# Reading the surface of a DUF4304 protein with a minibinder

The surface covered by this binder was a patch of beta strands, bordered by a helix and several loops, where aromatic and aliphatic side chains lay beside arginine and lysine. It belonged to a DUF4304 domain-containing protein from the Bacteroidota/Chlorobiota group. The minibinder, 72 residues long, laid two helices across it.

Target sequence: MNITEKKAVDLLVNEFWRMGYFTVSRRFGIYLPEPSSIGRFKVDVIGRQKDKYAIGLFLTKEEIFKSDLLEKINYLASRRTKFSARPIMLLIGVPDKYFKQVKELLTNVDEKVRKNIKLTRIIEENLESIRNTRQPKKMIFS

Starting binder sequence: SEELERTAKELEQELKILLVVLVKAVIKVESDEENGRDVEDSETEFNRLHDEAVLLKKAYLEAVEKVERARQ

Backbone model:
Amino acid sequence: MNITEKKAVDLLVNEFWRMGYFTVSRRFGIYLPEPSSIGRFKVDVIGRQKDKYAIGLFLTKEEIFKSDLLEKINYLASRRTKFSARPIMLLIGVPDKYFKQVKELLTNVDEKVRKNIKLTRIIEENLESIRNTRQPKKMIFS
Amino acid sequence: SEELERTAKELEQELKILLVVLVKAVIKVESDEENGRDVEDSETEFNRLHDEAVLLKKAYLEAVEKVERARQ
């Protein structure tokens, strides 16, 4: 398993926690289950906040250069809950090196869908930086 | 006495237990939806557990903050 991928997923889980979402599934979990695919696409994190769902997606270099990236983003960001028909928030973690490229790609997403998308920059040094007060010794959402 | 640290650790353990139960409740709602069953009972149980989890998260974060202040 790639340590950088696990650290990126950990960061997405922390962002969900800060946003008020409880993580219900994640890749590289210890006790949380792996996320189910959404359509034909694999995802890294699923979060829940009352009647809202969130999807977390870390984009590897490989995925960024795939021809179906825009289709994947449109599909995932267009999801709605079945019962209440609420939009789903899509949080995308992007390696710093490719952040501008992905941000530019998102200008091709319909505005109504794009408002459901949040980008976060993944910087390896920040993954090591000490949010020192402030992570539990053990990741609560492992 | 490090009672602040003990309190934070107890809340952390309670939160982990509650979060496992919460995840099972989400799975139940999703299963009911997938199988065309009425979700009213499972949604209600999920909402109850979610409200408990929000309160416990708040208490846990406050306990952690007290520990950190005491260390400064």

Each candidate was made from the best design so far, called the working design, and compared with it. All structures and outcomes here came from computer prediction, and none was measured in an experiment.

## Helix 1 and the neighboring loops

The first candidate carried I27F, at a helix 1 position where the binder's isoleucine made no consistent contact with the target. The prediction flagged a possible gain in affinity. Phe27 rested against the target's Val24 and Pro33, so the longer, flatter side chain probably reached a nonpolar patch that isoleucine missed. This candidate became the working design.

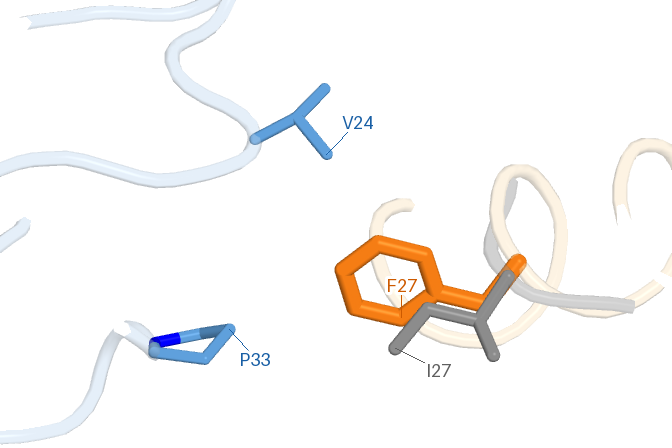
I27F beside the target's Val24 and Pro33, with the old side chain in gray, the new one in orange and target residues in blue. Each close-up shows one of several predicted models, with close polar atoms joined by dashes; the text counts only contacts that most of the models share.

Farther along helix 1, E33L replaced a glutamate that hydrogen-bonded to the backbone of the target's Phe83. Predicted binding was preserved in this mutant. The leucine packed against Phe83 instead, apparently trading a polar contact for a nonpolar one of similar worth. The working design kept Glu33.

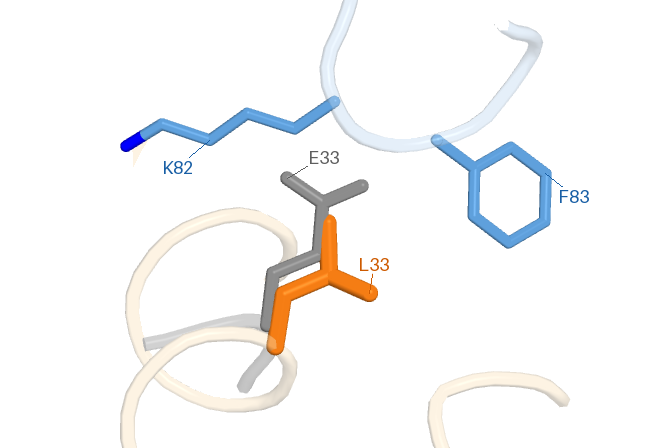
E33L with the target's Lys82 and Phe83.

## Helix 2 and the basic patch

F46L changed a helix 2 phenylalanine that lay against the target's Arg48 and Lys50. The binder's modelled hold became far looser. Leucine still touched Arg48 but no longer Lys50, suggesting that it took a broad ring to span the long stems of both basic residues. Phe46 stayed in the binder.

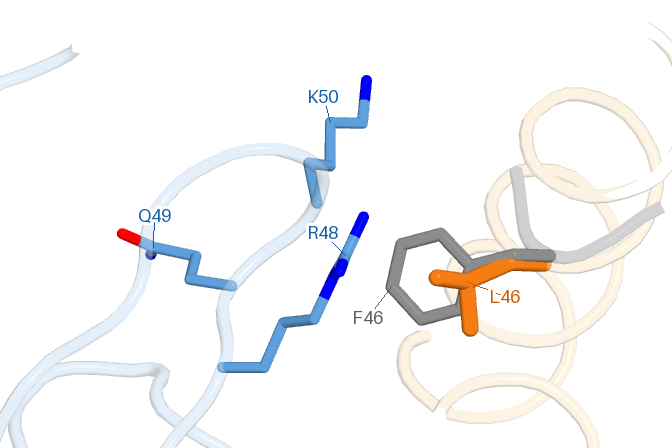
F46L with the target's Arg48, Gln49 and Lys50.

Next door, N47K replaced an asparagine that leaned on the target's Lys50. This registered as a possibly neutral mutation for predicted affinity, and it was not kept. The new lysine found no lasting partner on the target, which implied that the asparagine's contact had contributed little.

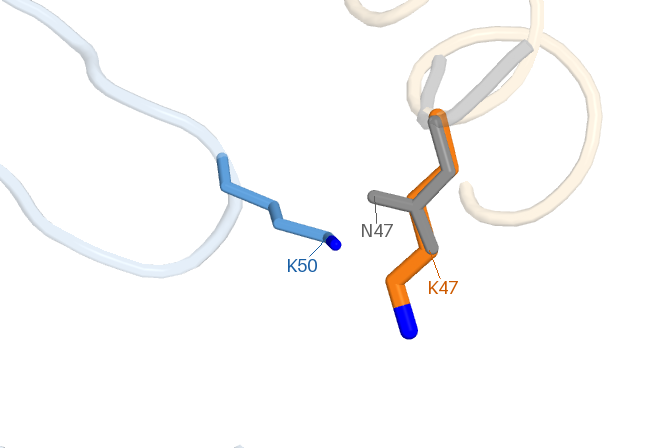
N47K with the target's Lys50.

## The rim, on both helices

E68K reversed a charge near the end of helix 2, where the working design's glutamate had no stable target contact. Computed binding was essentially unchanged. Lysine made no stable contact either, so the position seemed indifferent to the sign of its charge. The glutamate was retained.

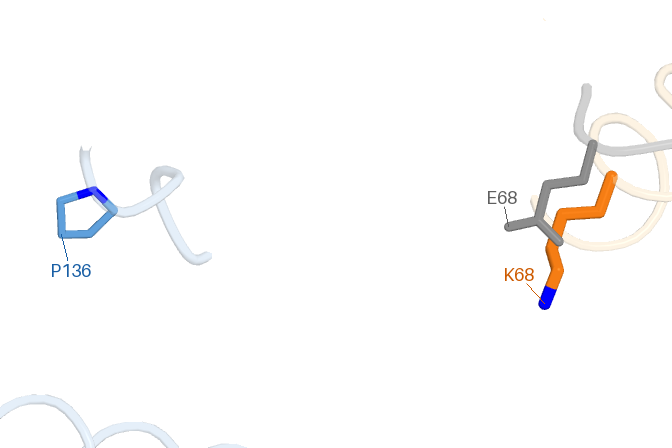
E68K with the target's Pro136.

Back on helix 1, F27L exchanged the ring that sat on the target's Val24 and Pro33 for a leucine. The predicted grip on the target loosened. Like the original isoleucine, leucine made no dependable contact, so a greasy side chain apparently needed enough reach to be useful here. The binder kept Phe27.

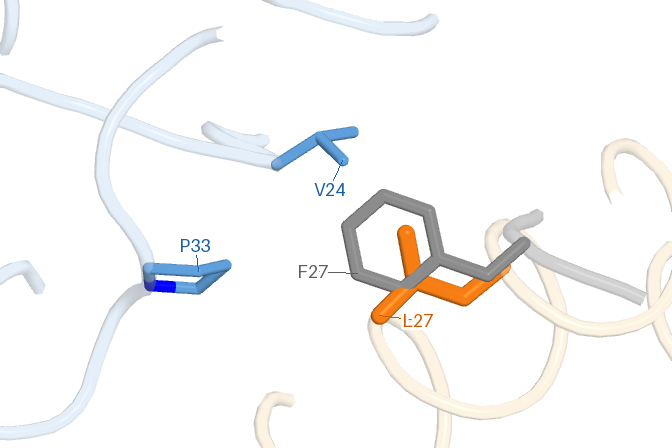
F27L with the target's Val24 and Pro33.

## Helix 2, from the basic patch to the tail

F46Y added a hydroxyl to the binder ring that lay across the target's Arg48 and Lys50. The calculation pointed to a possible affinity gain. Tyr46 kept both packing contacts and added hydrogen bonds to Arg48 and to the backbone of Lys50, while the binder's His50 lost touch with the target's Gln49. The likely benefit was polar anchoring that left the aromatic packing intact. Y46 was the result of a small change in shape, and the mutation joined I27F in the working design.

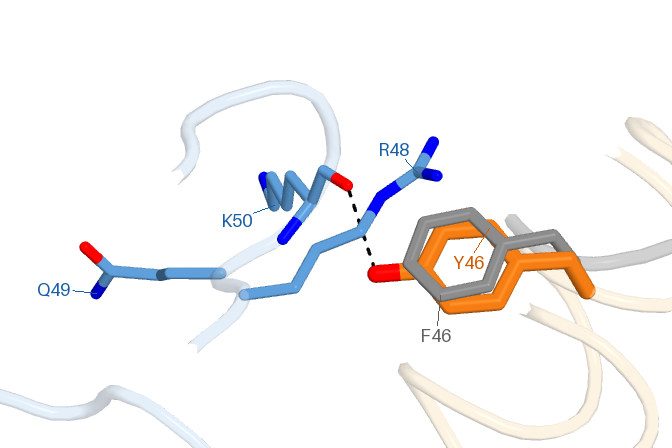
F46Y with the target's Arg48, Gln49 and Lys50.

In this updated design, the binder's Glu68 packed against the target's Lys137 and formed a salt bridge with it. E68W put a tryptophan there, and predicted binding held steady. The indole did not settle on the target, although the binder's His50 regained its contact with the target's Gln49. The salt bridge seemed dispensable, but the mutation offered no advantage and was set aside.

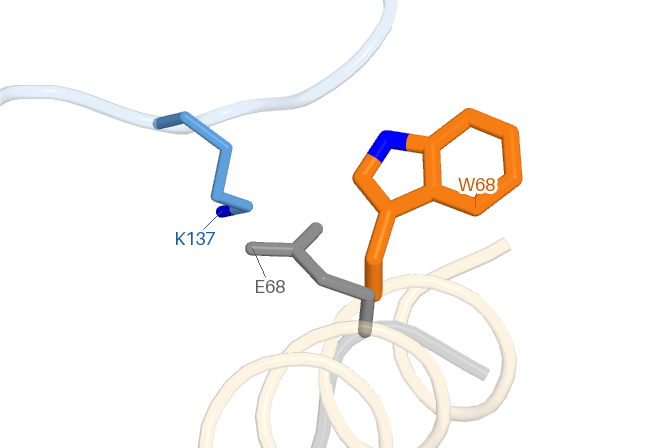
E68W with the target's Lys137.

E68D kept the negative charge while shortening the side chain that paired with the target's Lys137. The modelled hold was neither tighter nor looser. Aspartate lost the pairing and made no other steady contact, again suggesting that an ion pair at the rim was worth little. The working design stayed as it was.

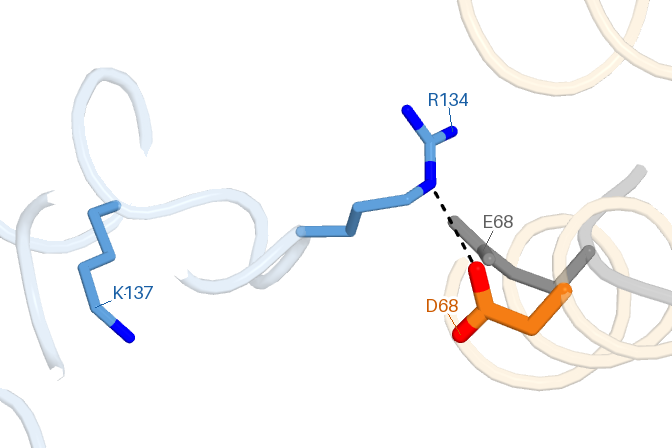
E68D with the target's Arg134 and Lys137.

## The nonpolar face of helix 1

F27W enlarged the binder ring that covered the target's Val24 and Pro33. The prediction flagged a possible loss of affinity. Tryptophan touched Pro33 but not Val24, perhaps because the wider indole could not sit at the same angle. Of the residues tried here, only phenylalanine engaged both, and it was retained.

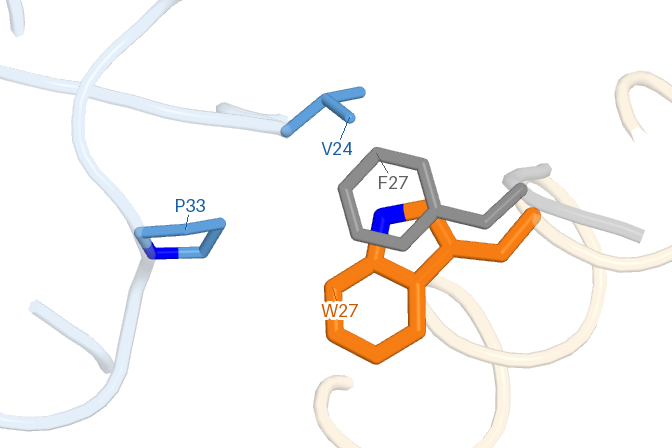
F27W with the target's Val24 and Pro33.

V26E introduced an acid where the binder's valine nestled against the target's Val24 and Arg48. Predicted binding was greatly diminished. The mutant could not be placed on the target reliably, so there were no new contacts to interpret. One plausible reason was that burying a carboxylate beside Val24 cost more than any attraction to Arg48 could repay. The valine stayed.

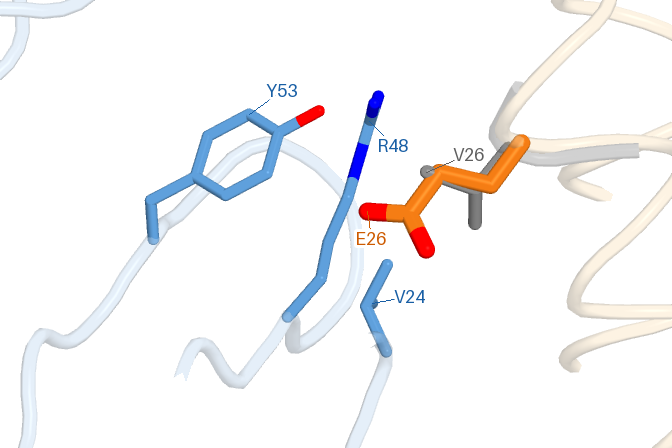
V26E laid onto the working design's pose, with the target's Val24, Arg48 and Tyr53.

Earlier in the helix, L15W replaced a leucine that touched the target's Trp17 and Ile140. The computed hold became far looser. The new tryptophan contacted the target's Trp17, Phe22 and Phe141, but left Ile140, and the binder's Leu19 came off Phe22. The bulky ring may have gained its contacts by disrupting the packing around it. Leu15 remained in the binder.

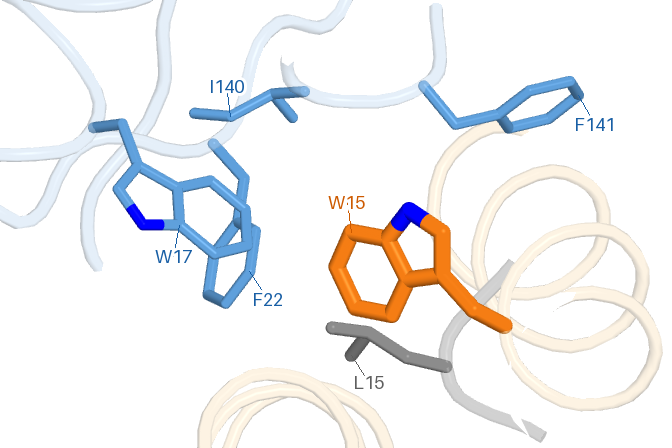
L15W with the target's Trp17, Phe22, Ile140 and Phe141.

## Helix 2 along the strands and the target's helix

H50Y altered a binder histidine that packed against the target's Phe22 and Lys50 and hydrogen-bonded to that lysine's backbone. The model signalled a possible drop in affinity. Tyrosine touched the target's Phe22, Gln49 and Lys50 but lacked the hydrogen bond, and the added packing probably could not make up for it. The histidine was kept.

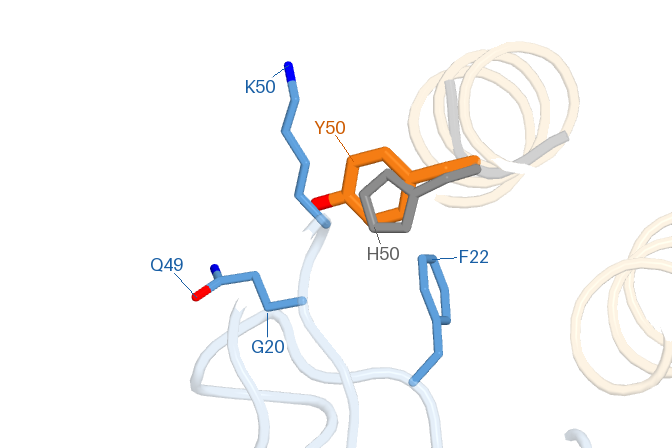
H50Y with the target's Gly20, Phe22, Gln49 and Lys50.

Y46V put a small, branched residue in place of the tyrosine that packed and hydrogen-bonded with the target's Arg48 and Lys50. The mutant's computed binding fell sharply. Valine only grazed those residues, and the binder's Val23 lost the target's Leu32. New contacts appeared elsewhere, including a salt bridge from the binder's Glu43 to Arg48, but evidently did not compensate. As with leucine at this position, the missing ring was the likely cause, and the tyrosine stayed.

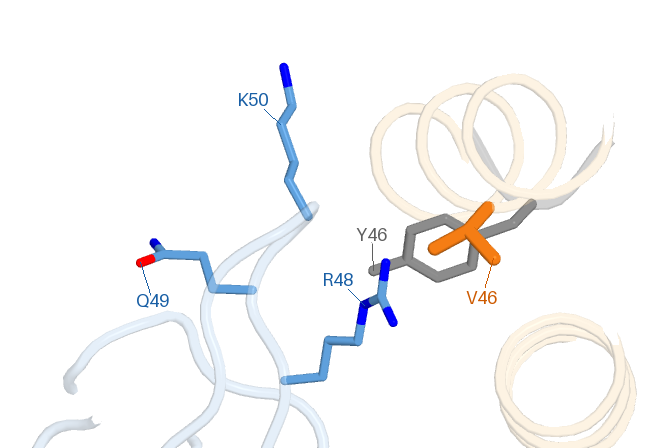
Y46V with the target's Arg48, Gln49 and Lys50.

Farther down helix 2, Y60I replaced a tyrosine that rested on the target's Ile140. The predicted hold was about as tight as before. Isoleucine touched the target's Trp17 instead, and helix 1 rearranged its contacts, with the binder's Leu19, for example, moving from the target's Phe22 to Leu32. The gains and losses may have cancelled out. The mutation was not carried forward.

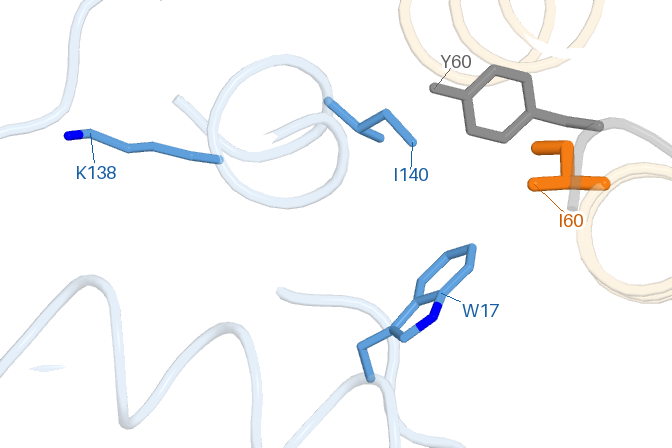
Y60I with the target's Trp17, Lys138 and Ile140.

K57Y replaced a binder lysine that lay along the target's Trp17 and Phe22 and hydrogen-bonded to the Trp17 backbone. The prediction flagged a possible large loss of affinity. No trustworthy bound arrangement emerged, leaving the cause uncertain. Lysine's flexible stem and amine tip may have combined packing and hydrogen bonding in a way that a rigid ring could not copy. The lysine was retained.

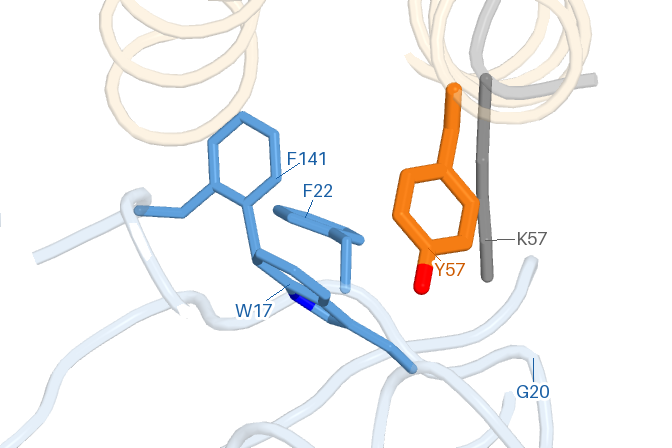
K57Y with the target's Trp17, Gly20, Phe22 and Phe141.

## The whole interface

The highest-ranked design in the series carried I27F and F46Y. It ranked far above the starting binder, and its interface was predicted with confidence.

Final binder sequence: SEELERTAKELEQELKILLVVLVKAVFKVESDEENGRDVEDSETEYNRLHDEAVLLKKAYLEAVEKVERARQ

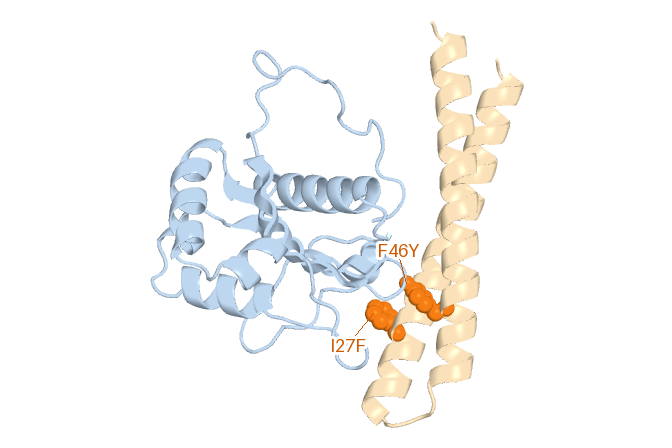
The final complex, with the target in pale blue, the binder in pale orange and the side chains changed by I27F and F46Y as orange spheres.

The predictions favored a binder with well-fitted aromatic rings at positions 27 and 46. Phenylalanine at 27 covered the target's Val24 and Pro33, and outranked isoleucine, leucine and tryptophan. Tyrosine at 46 offered both a ring and hydrogen bonds to the target's Arg48 and Lys50, where smaller aliphatic residues fared far worse.

Around the target's Trp17, Phe22 and Val24, the favored binder presented modest nonpolar side chains, notably Leu15 and Val26, alongside the untested Leu19, Leu22 and Val23. Its His50 and Lys57 each combined packing with a hydrogen bond to the target's backbone. Binder positions 33, 47, 60 and 68 tolerated the mutations tried but gained nothing from them. Elsewhere on the binder, the predictions argued against a bulky ring at 15, an acid at 26, losing the ring at 27 or 46, and trading the backbone-binding residues at 50 and 57 for tyrosine.